Target sequence: MSYSLVVYLVDQNQISRVVNSKDSDLFNELKEHFLDEHDEDEWEEEDFNVKTGLEHLVSGAPISEEDRHMVGYGLEYLCQFVGGETMDTDRFASVHYDFLEKVKYVLPLVNRGAPIPTISLGDDFPYIGYLTRDECKKLSVETEELEHPDQGILLAQNDFFKWVDAAASENKDLIGFYY

Starting binder sequence: GVSEEEAEEIVAYLKQTEKNKEKLAEIISEKKESGGPFTEEEEHKIFILKLQIKSKIEMIEEILEEIKKRNQ

Co-folded model of the target and the binder:
């Protein structure tokens, strides 16, 4: 089995303003933005949709444990909505989890939980992680000489630090989605 | 001192850690009954659970370190 990590460079404060805002006009704007790029029937798909997750995120609408994984889909869409930039994660597409363990620096982006403490995530994909801008600034300053006998792991480590450097320089956060 | 909020956070993280350890033990117990090596799916779930446990322990350690610094 293989899995993928997707990482967004995003201002977490813009996400925090949406979460629990109870702003029905904002929710309608999110829906309209989604429908500009997707079919209407995708908004309410039974097994996975962004509607259920966004309703919970924006207003605190009740969500069953069976549907709780949709909170993650909603959060990823919210990253896109607020203009989050997708990092180059080609080296982390369709990988075995043991590759992630070897590129150990990436693990906080794989499964650390939601960056906002009031978000309660499910026990299923997508798994979510993050690094704050302050953590990225510390990592960028504490650069160590990277060595690894496996060239693929070394290149993946270099990619991770490019994301960290971007976050530090732009004063933004990294949010990861692993599925 | 330790604030009430800090104490509640530590307790919550400890409870989540114990729940995740119970899930991990359940996977191990079921494998003993079935025999054989872990499947790829089981190994992946073990990986996920270990990451969750590690994350919560690190958050507890950060809270405790901040409390230690504040009391110096």
């Amino acid at each position: 089995m293989s899995y993928s990590l997707v990482v967004y460079l995003v201002d977490q404060n813009q996400i925090s303003r949406v979460v629990n805002s109870k702003d029905s006009d904002l929710f309608n704007e999110l829906k309209e933005h989604f429908l500009d790029e997707h079919d209407e029937d995708e908004w309410e798909e039974e097994d996975f949709n962004v509607k259920t997750g966004l309703e919970h995120l924006v207003s605190g609408a009740p969500i069953s444990e069976e549907d709780r994984h949709m909170v993650g889909y909603g959060l990823e869409y919210l990253c896109q909505f607020v203009g989050g930039e997708t990092m180059d994660t080609d080296r982390f597409a369709s990988v075995h989890y043991d590759f992630l363990e070897k590129v150990k620096y990436v693990l906080p982006l794989v499964n650390r939980g939601a960056p906002i403490p009031t978000i309660s995530l499910g026990d299923d994909f997508p798994y979510i992680g993050y690094l704050t801008r302050d953590e990225c600034k510390k990592l960028s300053v504490e650069t160590e000489e990277l060595e690894h006998p496996d060239q693929g792991i070394l290149l993946a480590q270099n990619d991770f630090f490019k994301w960290v450097d971007a976050a530090a320089s732009e004063n933004k956060d990294l949010i990861g989605f692993y599925y | 001192g330790v604030s009430e909020e800090e104490a509640e956070e530590i307790v919550a993280y400890l409870k989540q850690t114990e729940k995740n350890k119970e899930k991990l033990a359940e996977i191990i117990s079921e494998k003993k009954e079935s025999g054989g090596p872990f499947t790829e799916e089981e190994e992946h779930k073990i990986f996920i659970l270990k990451l969750q446990i590690k994350s919560k322990i690190e958050m507890i350690e950060e809270i405790l370190e901040e409390i230690k610094k504040r009391n110096q």

The target is a DUF7691 domain-containing protein from Gimesia, possibly just one domain of it. A 72-residue minibinder meets it mainly through its second helix. The site combines aromatic side chains (Tyr3, Tyr97, Phe125, Tyr127, Tyr178), the aliphatic Leu107 and Val110, and polar loop residues (Asn111, Arg112, Asp123). All structures and binding effects here come from computer modelling, not experiment.

Each design mutates the parent sequence, the best binder so far. Design 1 is Glu43→Leu + Ile48→Thr, both in the second helix. Glu43 hydrogen-bonds to target Tyr97, while Ile48 rests against target Tyr127 and Tyr178. The design comes out far behind in the prediction, with no reliable placement on the target. A small, polar threonine may cover the tyrosines poorly, though either mutation could be responsible.

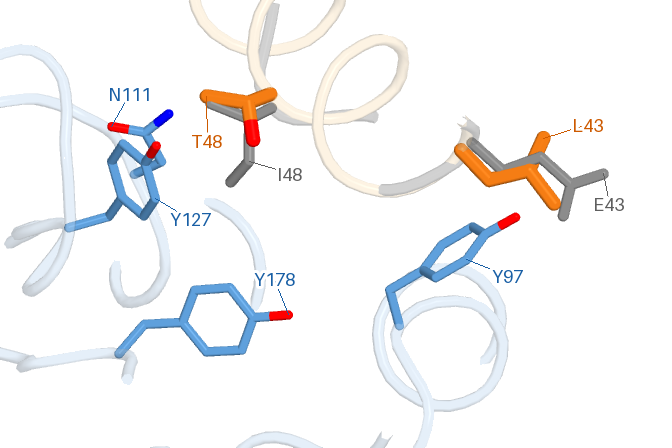
Ile48→Thr + Glu43→Leu overlaid on the parent's pose near target Tyr97, Tyr127 and Tyr178, with old side chains gray, new ones orange and target residues blue. Dashes in these pictures mark polar contacts in a single prediction; the description keeps to bonds found in a majority of the models.

Design 2 combines Glu40→Leu + Gln52→Asn + Ser55→Asn + Lys56→Ala. Glu40 hydrogen-bonds to the backbone of target Met1, Gln52 grazes target Asn111, and Ser55 and, faintly, Lys56 touch target Arg112. It is expected to be a much weaker binder, and its position is uncertain. Leucine cannot make Glu40's hydrogen bond, which is one possible cause.

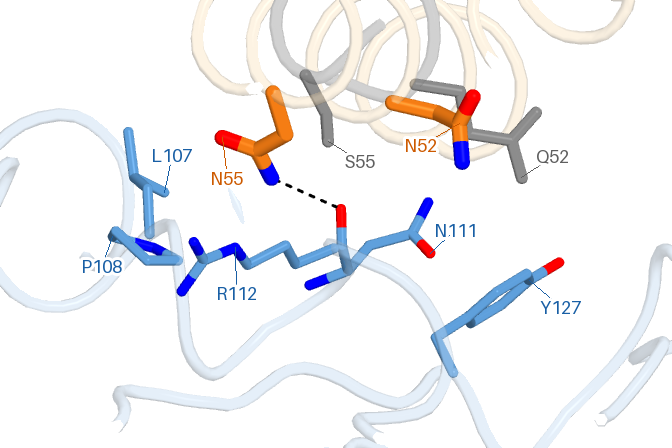
Ser55→Asn + Gln52→Asn beside target Asn111, Arg112 and Tyr127.

Design 3 is Leu51→Thr + Ser55→Ala. Leu51 lies against target Leu107, Val110 and Asn111, and Ser55 against target Arg112. This pair comes out ahead in the prediction and becomes the parent sequence. Thr51 and the unchanged Gln52 now hydrogen-bond to target Asn111, and Ala55 keeps the Arg112 contact. A polar partner plausibly suits the asparagine's amide, and alanine favors a helix, so both may contribute.

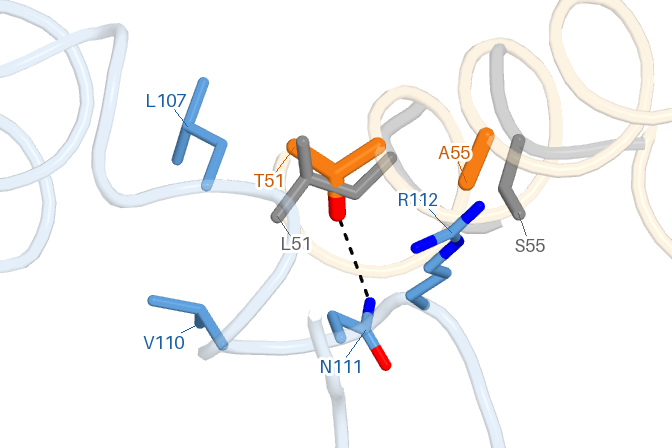
Leu51→Thr + Ser55→Ala with target Leu107, Val110, Asn111 and Arg112.

Design 4 is Lys23→Arg + Ile48→Val. Lys23, in the first helix, forms a salt bridge with target Asp123, and Ile48 contacts target Asn111, Tyr127 and Tyr178. The prediction puts it far behind, without a dependable binding mode. Arginine keeps the charge, so suspicion leans toward valine's shorter reach.

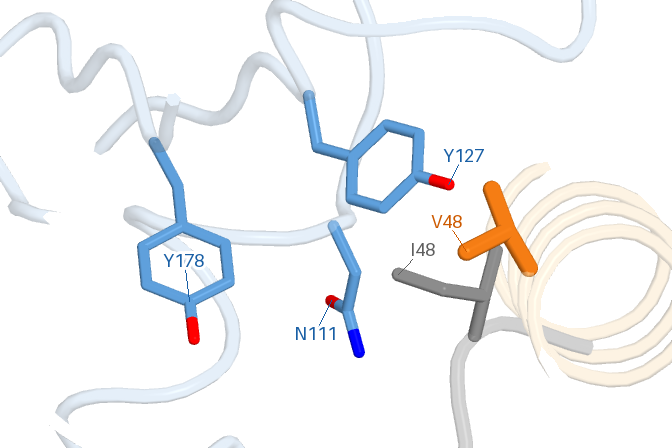
Ile48→Val facing target Asn111, Tyr127 and Tyr178.

In design 5, Glu40→Gln + Ala55→Lys + Met59→Gln alters Glu40's link to target Met1, Ala55's contact with target Arg112, and Met59's light touch on target Arg112 and Tyr130. A much weaker binder is expected, and the model cannot place it firmly. Lysine may crowd and repel the arginine, or Glu40's charge may be missed.

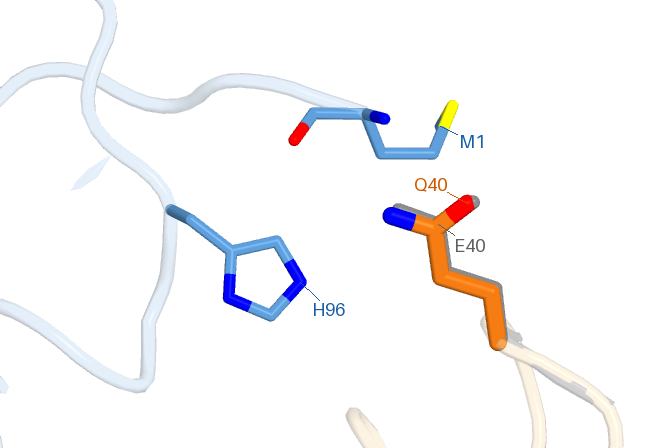
Glu40→Gln overlaid on the parent's pose near target Met1 and His96.

Design 6 carries Glu43→Lys + Phe47→Leu + Lys56→Ile + Glu62→Arg. Glu43 leans on target Tyr97, and Phe47 spans target Tyr97, Leu100, Glu101, Leu107, Val110 and Tyr178. Lys56 hydrogen-bonds to the backbone of target Arg112, and Glu62 sits near the like-charged target Glu135. The design falls far behind in the prediction, with no settled pose. Losing the broad aromatic ring may outweigh any relief of charge repulsion.

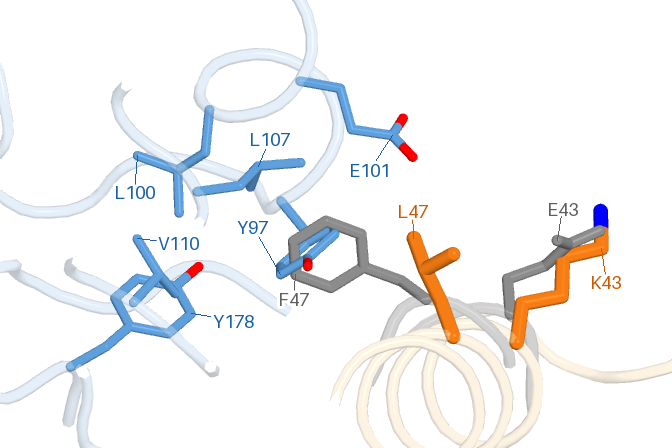
Phe47→Leu + Glu43→Lys among target Tyr97, Leu100, Leu107 and Val110.

Design 7 is His44→Ser + Ala55→Asn. His44 nestles among target Tyr3, Tyr97, Phe125 and Tyr178, hydrogen-bonding to the last, while Ala55 adjoins target Arg112. Predicted binding is much weaker and the placement unclear. Serine probably leaves the aromatic pocket underfilled, although Asn55 also featured in design 2.

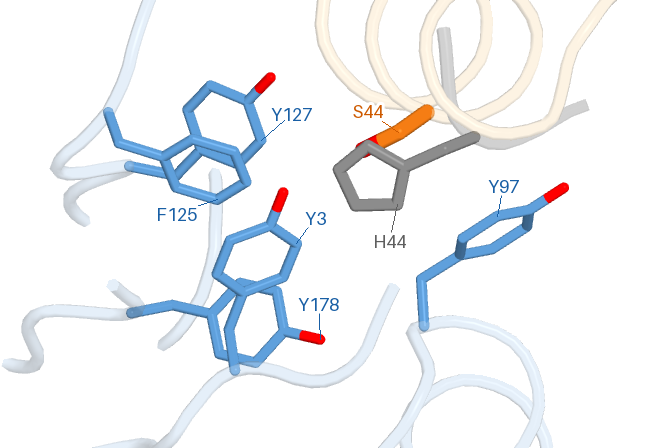
His44→Ser amid target Tyr3, Tyr97, Phe125 and Tyr178.

Design 8, Glu40→Phe + Glu43→Leu + Phe47→Val + Glu62→Ile, replaces the residues facing target Met1, Tyr97, the Leu107 patch and Glu135, respectively. It comes out far behind in the prediction and finds no convincing pose. Added hydrophobic surface may be no substitute for Phe47's fit or Glu40's hydrogen bond.

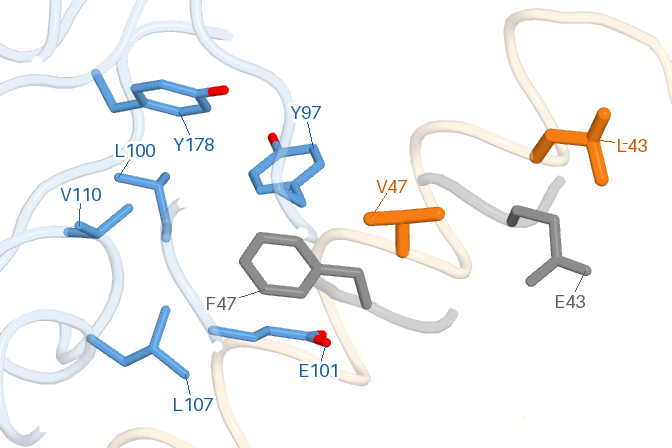
Phe47→Val + Glu43→Leu near target Tyr97, Leu107 and Val110.

Design 9 trims side chains with Glu43→Asp + Phe47→Leu + Gln52→Asn. Glu43 and Phe47 both touch target Tyr97, and Gln52 hydrogen-bonds to target Asn111. It is expected to bind far more weakly, in an undetermined orientation. Each replacement keeps roughly the same chemistry, which suggests that size and reach matter.

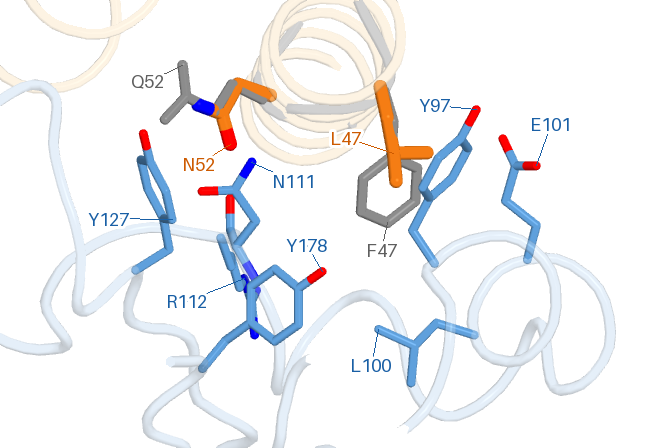
Phe47→Leu + Gln52→Asn overlaid on the parent's pose near target Tyr97, Leu100 and Asn111.

Design 10 is Glu40→Ser + Phe47→Ser + Gln52→Thr, at the contacts with target Met1, the Leu107 patch and Asn111. The prediction leaves it far behind and gives no trustworthy complex. Small hydroxyl side chains likely fall short of these partners.

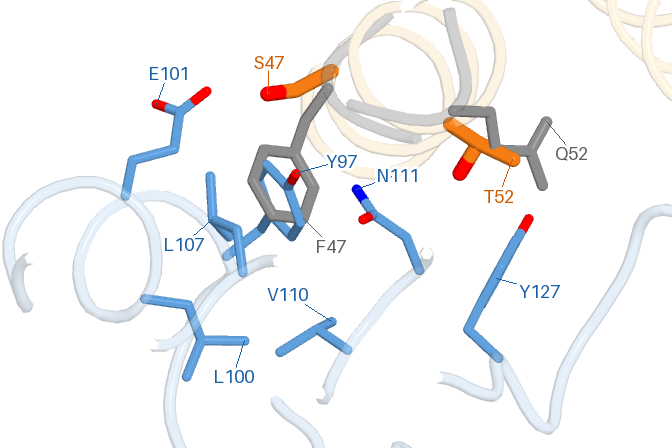
Phe47→Ser + Gln52→Thr with target Tyr97, Leu107, Val110 and Asn111.

Design 11 pairs Ile48→Glu + Glu62→Asp. Ile48 covers target Tyr127 and Tyr178, and Glu62 neighbors target Glu135. A far weaker binder is expected, with no clear docking position. Burying a carboxylate against aromatic rings is the likelier cost, since position 62 keeps its charge.

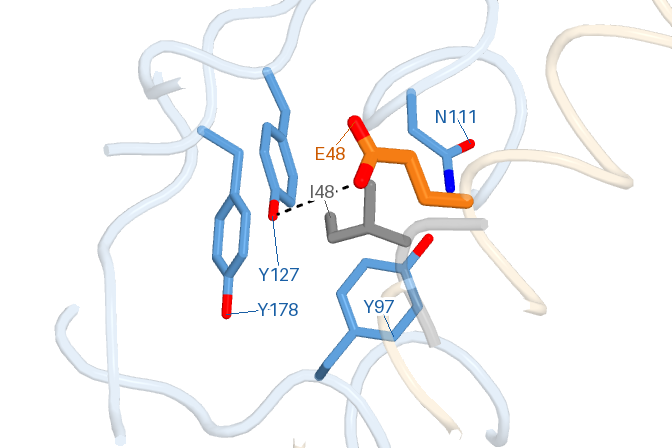
Ile48→Glu facing target Asn111, Tyr127 and Tyr178.

Design 12 is Glu43→Lys + Lys56→Arg, where the old residues touch target Tyr97 and the backbone of target Arg112. It comes out about level in the prediction, so the parent sequence stays. Lys43 still lies against the tyrosine, while Arg56 has no lasting contact. Binder Lys45 gains a hydrogen bond to the backbone of target Asp123, and Phe47 loses target Tyr178. Position 43 apparently accepts either charge, making Lys43 an unlikely cause of design 6's result.

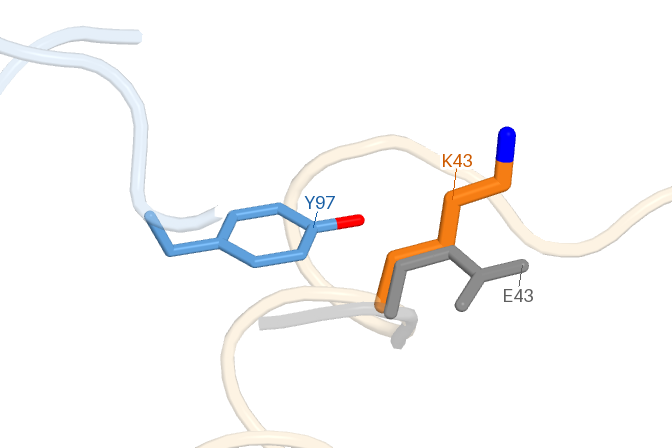
Glu43→Lys beside target Tyr97.

Design 13 combines Glu9→Ala + Glu43→Lys + Ile48→Met + Met59→Leu. Glu9, in the first helix, brushes target Pro117, and Met59 brushes target Arg112 and Tyr130. Glu43 meets target Tyr97, and Ile48 meets target Asn111, Tyr127 and Tyr178. The design comes out far ahead in the prediction and becomes the parent sequence.

Met48 keeps isoleucine's partners, Leu59 settles against target Arg112, and Lys43 only skims target Tyr97. Ala9 and Tyr13 now rest on target Pro117, whose backbone hydrogen-bonds to binder Gln16. Lys45 bonds to the backbone of target Asp123, while Phe47 gives up target Leu100, Val110 and Tyr178. The small alanine may let the first helix approach, and flexible methionine may fit the tyrosines well, but no mutation can be credited alone.

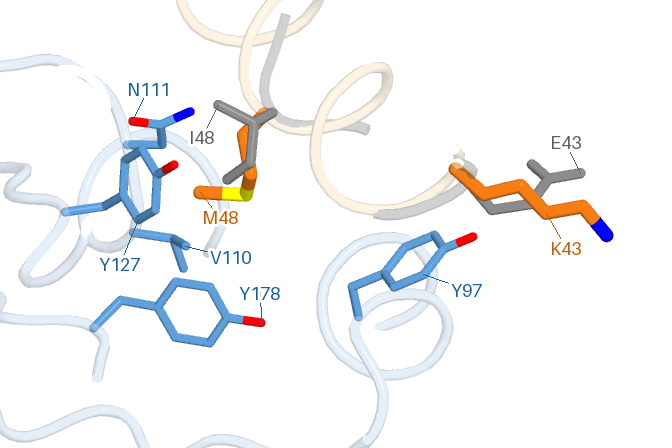
Ile48→Met + Glu43→Lys with target Tyr97, Asn111, Tyr127 and Tyr178.

Design 14 is Ala7→Leu + Asn20→Leu + Gln52→Met. Ala7 and Asn20, in the first helix, have no persistent target contact, while Gln52 hydrogen-bonds to target Asn111. It is expected to be a stronger binder and takes over as the parent sequence. Leu20 touches target Asp123, Met52 lies across target Asn111 and Tyr127, and Leu7 stays clear of the target. Binder Glu8 and Ala12 reach target Thr118, and Gln16 reaches target Ser120. The broader contact seems to repay the lost hydrogen bond.

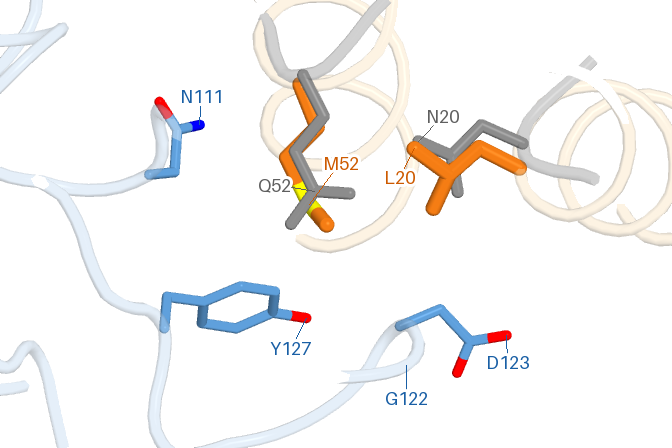
Gln52→Met + Asn20→Leu near target Asn111, Asp123 and Tyr127.

Design 15 is Glu40→Arg + Leu49→Ala + Thr51→Ile. By now Glu40 hydrogen-bonds to target His96, Leu49 grazes target Asp123, and Thr51 hydrogen-bonds to target Asn111. It lands far behind in the prediction, with an unresolved pose. Reversing Glu40's charge and removing Thr51's hydroxyl are both plausible causes.

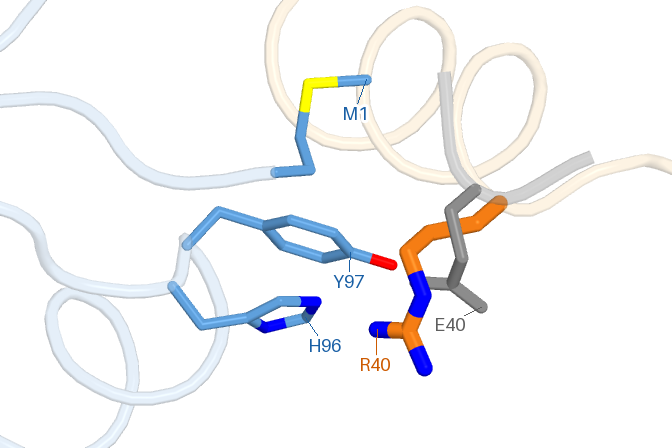
Glu40→Arg overlaid on the parent's pose near target Met1, His96 and Tyr97.

The best overall is design 14, which retains the mutations of designs 3 and 13. It has a confidently modelled interface and is expected to be a much stronger binder than the start.

Final binder sequence: GVSEEELEAIVAYLKQTEKLKEKLAEIISEKKESGGPFTEEEKHKIFMLKTMIKAKIELIEEILEEIKKRNQ

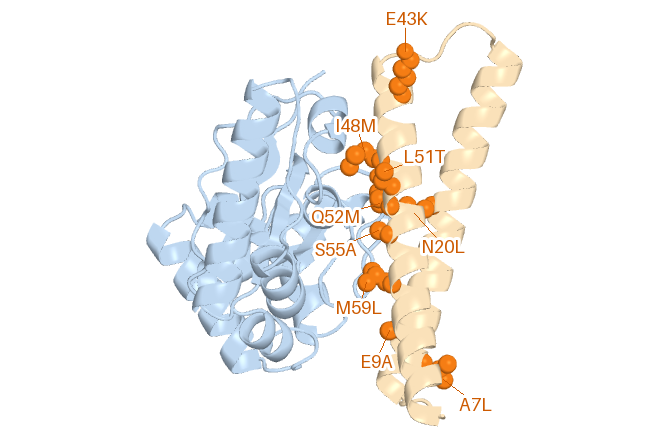
The final complex, with the target pale blue, the binder pale orange and side chains that differ from the start as orange spheres.

For this target, the predictions favor a second helix with substantial side chains at its center: His44 in the aromatic pocket, Phe47 against target Tyr97 and Leu107, and long, hydrophobic methionines at 48 and 52 over target Asn111 and Tyr127. Around them, they favor hydrogen bonds from Glu40 to target His96 and from Thr51 to target Asn111, with small Ala55 and nonpolar Leu59 beside target Arg112. The first helix extends the interface, with Ala9, Tyr13 and Gln16 at target Pro117, while Leu20 joins binder Lys23 and Lys45 around target Asp123.

The predictions disfavor smaller residues at 44, 47, 48 or 52, an acid at 48, larger polar residues at 55, and replacing Glu40. Position 43 is more forgiving, and whether removing Glu62's charge helps remains open. Because every mutation came with others, these preferences are inferences from combinations.